# Antibody substitutions against a PilT domain protein

The target is a bacterial PilT protein domain protein.

Target sequence: MYAIDTNVLIRYIIEDDPEQAQKATEAIEQLTTEKQGFISCIVLCELNWVLKTAYKISKPERVATLQKVLSVPVFEIEQLDCCLKALRRYEKGKADFSDYLIQQIGEKHGYEILLTFDQKASRETGFQCPF

Starting antibody Fv, with each chain numbered sequentially: VH: QVQLKQSGPGLVAPSQSLSITCTVSGFSLRKHHISWVRQPPGKGLEWLGVIWVSGNTAYNSALKSRLTISKDNSKSQVFLKMNSLQSEDTARYYCASESYFFERMSYWGQGTSVTVSA VL: DVLMTQSPLSLPVSLGDQASISCRSSQSLQDDYGYYDLEWYLQKPGQSPKLLIYKAEYQFSGVPNRFSGSGSGTDFTLKISRVEAEDLGVYYCFQRLHVPYTFGGGTKLEIK

This is the structural model for those sequences.
Amino acid sequence: MYAIDTNVLIRYIIEDDPEQAQKATEAIEQLTTEKQGFISCIVLCELNWVLKTAYKISKPERVATLQKVLSVPVFEIEQLDCCLKALRRYEKGKADFSDYLIQQIGEKHGYEILLTFDQKASRETGFQCPF
Amino acid sequence: QVQLKQSGPGLVAPSQSLSITCTVSGFSLRKHHISWVRQPPGKGLEWLGVIWVSGNTAYNSALKSRLTISKDNSKSQVFLKMNSLQSEDTARYYCASESYFFERMSYWGQGTSVTVSA
Amino acid sequence: DVLMTQSPLSLPVSLGDQASISCRSSQSLQDDYGYYDLEWYLQKPGQSPKLLIYKAEYQFSGVPNRFSGSGSGTDFTLKISRVEAEDLGVYYCFQRLHVPYTFGGGTKLEIK
């Protein structure tokens, strides 16, 4: 069983380096529902950020990619419920995916409001600007 | 670098079968869907079908009974077979790829010109 | 099957003009996430089709900024803000929400 790093997912998804893409694919294909690969919340946030900033992937495509990653049977997703809820909010909202995920994890632990300086995000349910 | 290279015949007799091979490089057929599209001379584009990463297929409703799309992941090849060709099947045939993750036909083969005549 | 109707069939322009091409679908193209599965392709003479716009409004890599897509539901528009000689050819809309996937009939952009 492996925890999977962001760069392994990038090579698997983007395929911009054929040798590394093949190795990433081989590693992921060895996984089973009994011997899963672990995907942390940090990796999901990094994945979205790298796809956006380094590869200029559009928001609808990043949302679709995150949904597909969250649905892979051989992946064990850290806080899957929070990730799914954050993704649903992300696709319709103005804040970043990481902001929604932070808010969802906080809410799960009894902290209903995320403090943020992002004025547009602060208009959404569960967010507040400290000013 | 992504490429789709097509091979296949130029001339086919009526009632015979067409076979076109699309050989891909720069990506894996385990992570890309392949669609087939044709264009009769002077006419528009017509979607023929798709083979998804799973190996499942879907076809143009009017052509379904005569079409088979298959692939060999290890050889990076996708195959179009069409039976019982008639003159109206004269067209340029294209393969096109889309990522499982980025659902759009980003890359196209050069096309294969197929003429059906006696 | 989803019928895709383009208008006009032929669009004569002068270089530098704005051009606008319509595409209408017989069914909504909105997916479960609120995006529209409508694409625009350009086919220049003797060439394979090339993707311009996906998800109704997003430019594919390398596509000039003068191309923009818009629309919702069943009605979609491709605009070219300043037509250049390299933009001449046939434009196709394409839906990919409903199997079988379908193209529009094409709009020829040509010099007047």

All structures and binding effects here are computed estimates, and only experiments could confirm them.

## Heavy His32 to Phe

The first design has phenylalanine in place of heavy His32, which hydrogen-bonds to the target's Glu15. The computed result is much weaker binding, so the starting antibody remains the parent. No reliable bound arrangement emerges. Phenylalanine cannot donate a side-chain hydrogen bond, and leaving a carboxylate beside a nonpolar ring is a plausible cost.

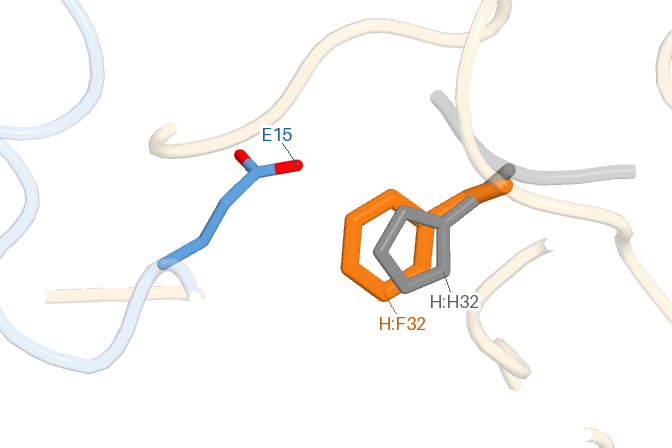
Phenylalanine in place of heavy His32 near target Glu15, with the old side chain gray, the new one orange and target residues blue. Here and below, any dashes link polar atoms that lie close in one sampled model; some don't hold up in repeat predictions, and the text doesn't count them.

## Light Tyr35 to Trp, Phe60 to Asp

Here the light chain has tryptophan in place of Tyr35, which rests against target Pro60, and aspartate in place of Phe60, which has no lasting target contact. Predicted affinity comes out ahead of the parent's, and both substitutions are carried forward.

Trp35 keeps Pro60 and also reaches target Val63 and Glu91, while heavy Arg104 loses its packing against target Glu61. Asp60 stays clear of the target. The broader indole probably covers this partly nonpolar surface better, though the substitutions are not tested separately.

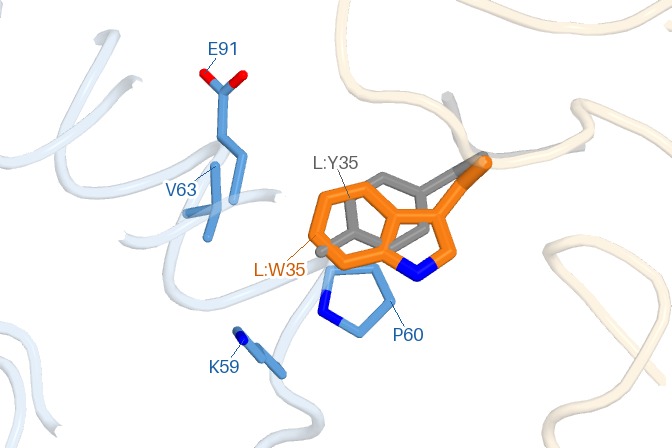
Tryptophan in place of light Tyr35, with target Lys59, Pro60, Val63 and Glu91.

## Heavy Lys31 to Glu, Tyr100 to Phe, Phe102 to Val

This heavy chain carries glutamate in place of Lys31, phenylalanine in place of Tyr100 and valine in place of Phe102. Lys31 forms a salt bridge with target Glu15, lies along Tyr12, and hydrogen-bonds to Thr25 and the Tyr12 backbone. Tyr100 leans on target Lys68 and makes a backbone hydrogen bond to it, while Phe102 nestles among target Ile13, Ile14, Ile57 and Glu61.

Think of the set as a large predicted downgrade; the parent stands. The complex cannot be modelled with confidence. Charge reversal beside Glu15 and a smaller side chain among the isoleucines are both reasonable suspects.

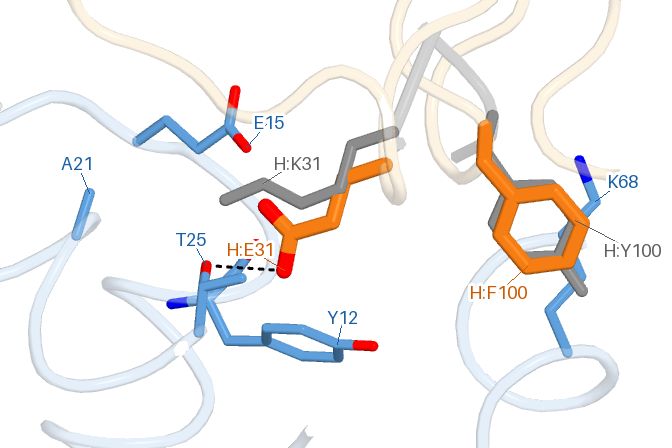
Glutamate in place of heavy Lys31 and phenylalanine in place of heavy Tyr100, with target Tyr12, Glu15, Ala21, Thr25 and Lys68.

## Heavy Phe102 to Arg; light Gly34 to Tyr, Tyr54 to Leu

Next come arginine in place of heavy Phe102, tyrosine in place of light Gly34 and leucine in place of light Tyr54. Phe102 occupies the isoleucine patch, Gly34 only grazes target Lys92, and Tyr54, a framework residue, hydrogen-bonds to target Ser58 and Glu61. Binding is computed to be far weaker, and none is kept.

Arg102 gains a salt bridge to Glu61 but leaves Ile13 and Ile14. Tyr34 settles against Lys92, Leu54 loses the hydrogen bonds, and neighboring contacts shift, including loss of heavy Tyr100's bond to Lys68. The new ion pair apparently cannot repay these losses.

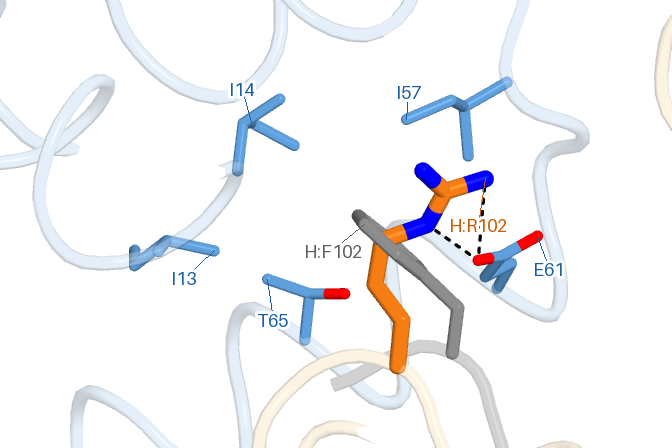
Arginine in place of heavy Phe102, with target Ile13, Ile14, Ile57, Glu61 and Thr65.

## Light Tyr33 to Thr

This design has threonine in place of light Tyr33, whose ring lies against target Glu91. Set against the parent, its modelled affinity comes out ahead, making it the new parent. Thr33 still touches Glu91 and adds a backbone hydrogen bond to target Lys92. A compact side chain may let the loop approach this charged helical surface more closely.

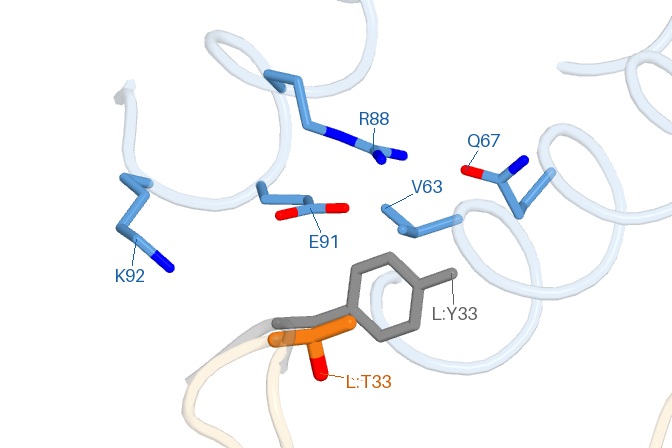
Threonine in place of light Tyr33, with target Val63, Gln67, Arg88, Glu91 and Lys92.

## Heavy Arg30 to Thr; light Asp32 to Ser

Now we have threonine in place of heavy Arg30, which forms a salt bridge with target Glu29, and serine in place of light Asp32, which just brushes target Lys92. Think of the pair as neutral for predicted binding, leaving the parent unchanged. Thr30 hydrogen-bonds to Glu29, and Ser32 makes no persistent contact. Glu29 seems content with an uncharged partner.

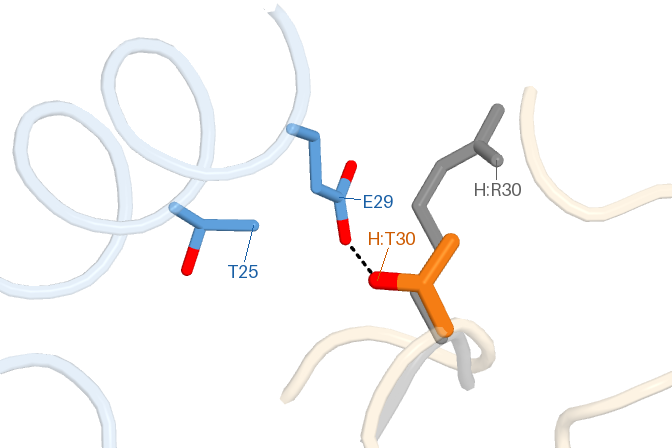
Threonine in place of heavy Arg30, with target Thr25 and Glu29.

## Heavy Phe27 to Ser, Phe101 to Tyr; light Asp32 to Pro

The substitutions are serine in place of heavy Phe27, tyrosine in place of heavy Phe101 and proline in place of light Asp32. Phe27 and Asp32 only skim target Glu15 and Lys92, respectively, whereas Phe101 sits against target Tyr12, Ile13, Thr65 and Lys68.

The calculation gives much weaker binding, and the design is dropped. With no dependable model of the complex, the cause is uncertain. Phe27 commonly supports the first heavy-chain loop, proline restricts the backbone, and the new hydroxyl may fit poorly.

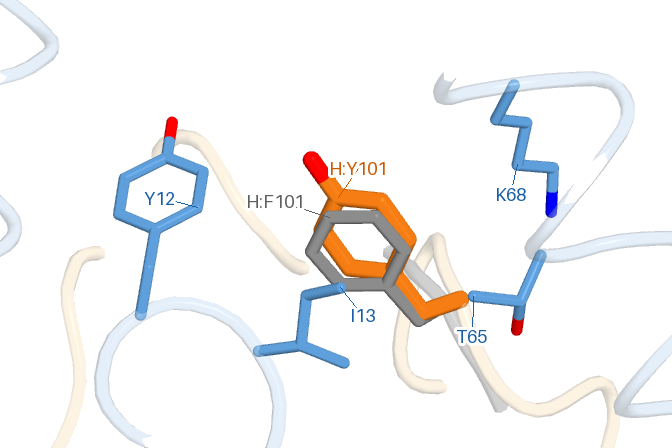
Tyrosine in place of heavy Phe101, with target Tyr12, Ile13, Thr65 and Lys68.

## Light Tyr58 to Leu

This design puts leucine in place of light Tyr58, which covers target Ser58 and Pro60. Its predicted affinity falls far behind, so tyrosine stays. Leu58 hardly reaches either residue. Light Trp35 also loses target Lys59 and Val63, and light Thr33 loses its bond to Lys92. Aromatic faces stack well against proline, and this one probably helps seat the whole light chain.

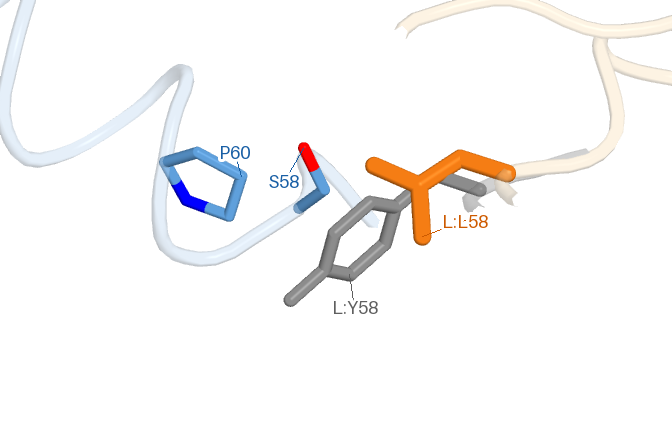
Leucine in place of light Tyr58, with target Ser58 and Pro60.

## Heavy Arg30 to Thr, Tyr100 to Phe; light Gln59 to Leu

Threonine in place of heavy Arg30, the partner of Glu29, now joins phenylalanine in place of heavy Tyr100, beside Lys68, and leucine in place of light Gln59, which has no regular target contact. Think of these as leaving expected binding about level; the parent is retained.

Thr30 again hydrogen-bonds to Glu29, and Leu59 stays off the target. Phe100 preserves both the packing and the backbone bond to Lys68, suggesting that the tyrosine hydroxyl is dispensable.

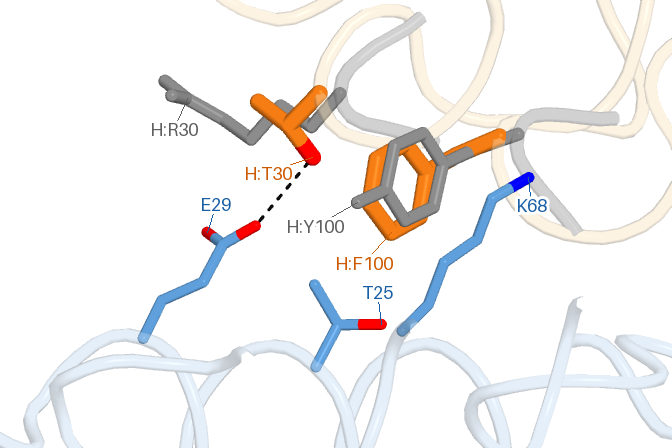
Phenylalanine in place of heavy Tyr100 and threonine in place of heavy Arg30, with target Thr25, Glu29 and Lys68.

## Heavy Tyr100 to Phe, Phe101 to Tyr; light Thr33 to Ser

This design has phenylalanine in place of heavy Tyr100, tyrosine in place of heavy Phe101 and serine in place of light Thr33. The old residues engage, in turn, target Lys68, the surface around Tyr12 and Ile13, and Glu91 and Lys92. Computed binding is weaker, and the parent holds.

Phe100 keeps its contacts, but Tyr101 loses Tyr12, and Ser33 trades the backbone bond to Lys92 for a hydrogen bond to Glu91. Since Phe100 was tolerated before, the other substitutions are likelier causes.

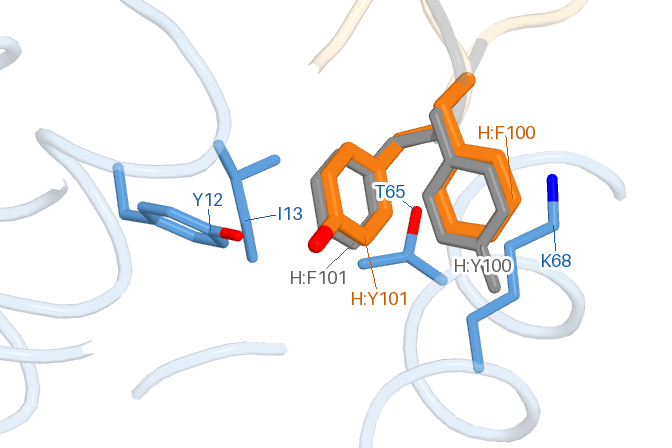
Tyrosine in place of heavy Phe101 and phenylalanine in place of heavy Tyr100, with target Tyr12, Ile13, Thr65 and Lys68.

## Heavy Gly26 to Asp, Arg30 to His, His32 to Tyr

The first heavy-chain loop receives aspartate in place of Gly26, histidine in place of Arg30 and tyrosine in place of His32. Gly26 grazes target Glu15, Arg30 pairs with Glu29, and His32 hydrogen-bonds to Glu15. Modelled affinity comes out behind the parent's, and the set is discarded.

His30 and Tyr32 both hydrogen-bond to their glutamates and Asp26 makes no stable contact, so the contacts do not explain the drop. Added negative charge near Glu15, or lost glycine flexibility, could contribute.

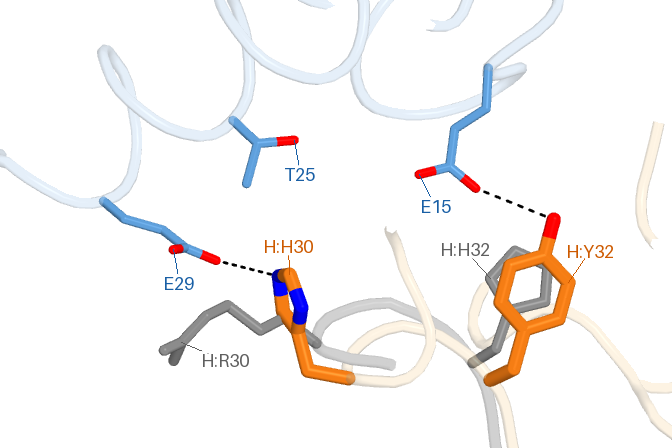
Histidine in place of heavy Arg30 and tyrosine in place of heavy His32, with target Glu15, Thr25 and Glu29.

## Light Asp31 to Leu, Arg96 to Lys

Here the light chain has leucine in place of Asp31 and lysine in place of Arg96, neither of which consistently touches the target. Think of this as a neutral change in predicted binding, and it is not adopted. The new side chains also stay clear. Heavy Phe101 gains a backbone hydrogen bond to target Thr65 and heavy Glu103 meets target Ala64, without evident benefit.

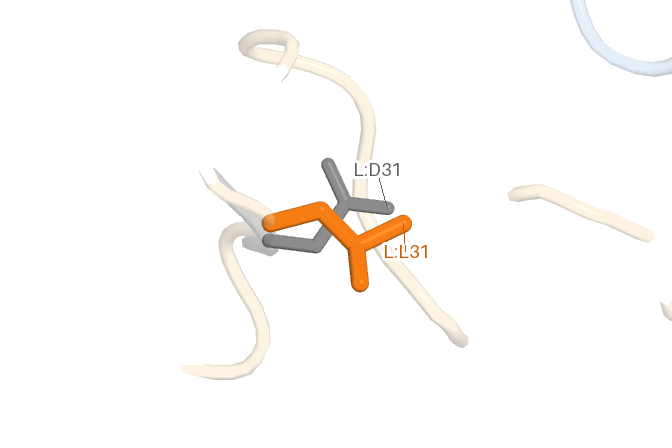
Leucine in place of light Asp31, with no target residue near enough to draw.

## Heavy Phe102 to Tyr

This design has only tyrosine in place of heavy Phe102, the ring among target Ile13, Ile14, Ile57 and Glu61. The computed outcome is far weaker binding, so phenylalanine stays. No convincing bound structure is found. The site probably has neither room nor a good partner for the hydroxyl. A snug nonpolar pocket would also fit the poor results of the designs containing valine or arginine here.

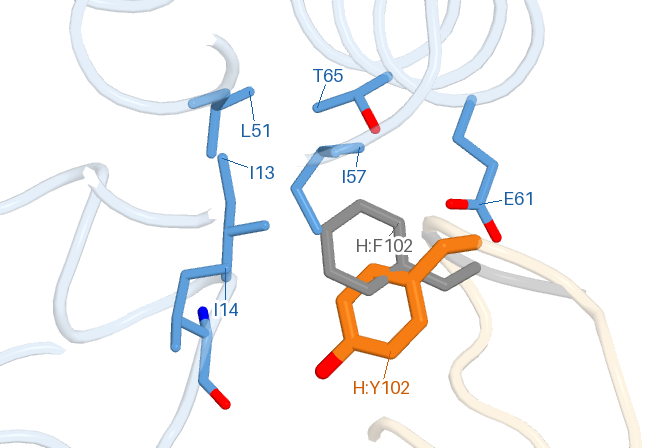
Tyrosine in place of heavy Phe102, with target Ile13, Ile14, Leu51, Ile57, Glu61 and Thr65.

## Heavy Arg30 to Thr, Trp52 to Glu, Tyr100 to Phe

This heavy chain combines threonine in place of Arg30, glutamate in place of Trp52 and phenylalanine in place of Tyr100. Arg30 and Tyr100 contact target Glu29 and Lys68, while Trp52 has no sustained contact. Predicted affinity comes out ahead, and this becomes the parent.

Thr30 and Phe100 behave as they did in the earlier neutral design with light Leu59. That hints at Glu52, but it is never tested alone and makes no lasting target contact, so the contacts leave the gain unexplained.

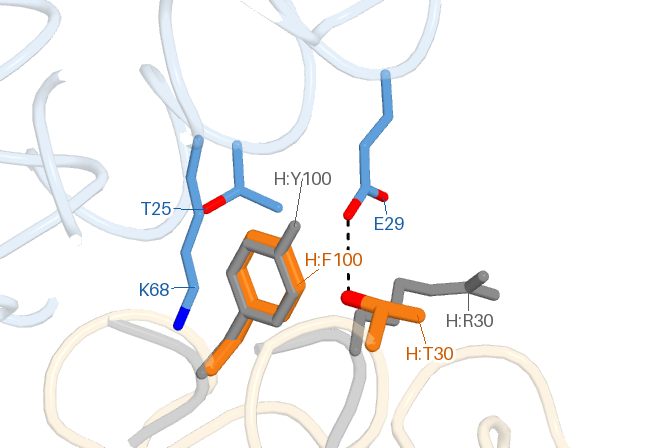
Phenylalanine in place of heavy Tyr100 and threonine in place of heavy Arg30, with target Thr25, Glu29 and Lys68.

## Heavy Phe27 to Tyr; light Tyr54 to Ile

This design has tyrosine in place of heavy Phe27, at the fringe of target Glu15, and isoleucine in place of light Tyr54, which touches and hydrogen-bonds to target Ser58 and Glu61. Think of the pair as a predicted downgrade; the parent is kept.

Tyr27 now presses against Glu15, heavy Ser28 gains a backbone bond to it, and heavy Arg104 regains packing against Glu61. Ile54, however, keeps only its packing with Glu61. As with leucine, losing the tyrosine's hydrogen bonds is the likely cost.

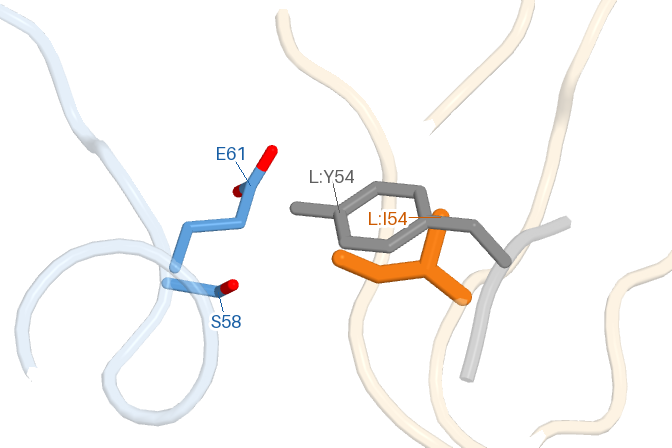
Isoleucine in place of light Tyr54, with target Ser58 and Glu61.

## The best design and what the target favors

The best design carries heavy Thr30, Glu52 and Phe100 with light Thr33, Trp35 and Asp60. It is predicted to bind far better than the starting antibody, with a confidently modelled interface.

Its sequence: VH: QVQLKQSGPGLVAPSQSLSITCTVSGFSLTKHHISWVRQPPGKGLEWLGVIEVSGNTAYNSALKSRLTISKDNSKSQVFLKMNSLQSEDTARYYCASESFFFERMSYWGQGTSVTVSA VL: DVLMTQSPLSLPVSLGDQASISCRSSQSLQDDTGWYDLEWYLQKPGQSPKLLIYKAEYQDSGVPNRFSGSGSGTDFTLKISRVEAEDLGVYYCFQRLHVPYTFGGGTKLEIK

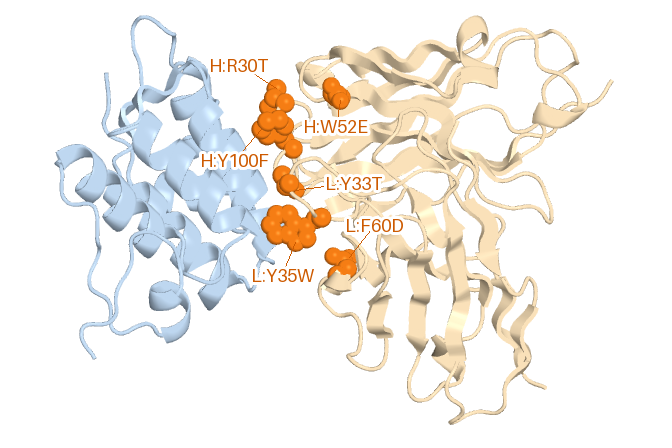
The final complex, with the target pale blue, the antibody pale orange and side chains that differ from the start as orange spheres.

The predictions favor phenylalanine at heavy 101 and 102, covering the target's Tyr12, Ile13, Ile14 and Ile57. Even an added hydroxyl is costly at 102. Heavy 100 accepts phenylalanine or tyrosine against Lys68.

Around that core, they favor complementary polar groups: heavy Lys31 and His32 for target Glu15, and arginine or threonine at heavy 30 for Glu29. Heavy Glu103 and Arg104 keep salt bridges to Lys68 and Glu61, though neither is varied.

On the light chain, the models prefer broad aromatic rings, Trp35 and Tyr58, around target Pro60, with Tyr54 hydrogen-bonding to Ser58 and Glu61. Compact Thr33 suits Glu91, although its bond to Lys92 does not persist in the final model.

They argue against removing hydrogen-bond donors or adding acids near Glu15, shrinking or polarizing the central phenylalanines, and exchanging light Tyr54 or Tyr58 for aliphatic side chains.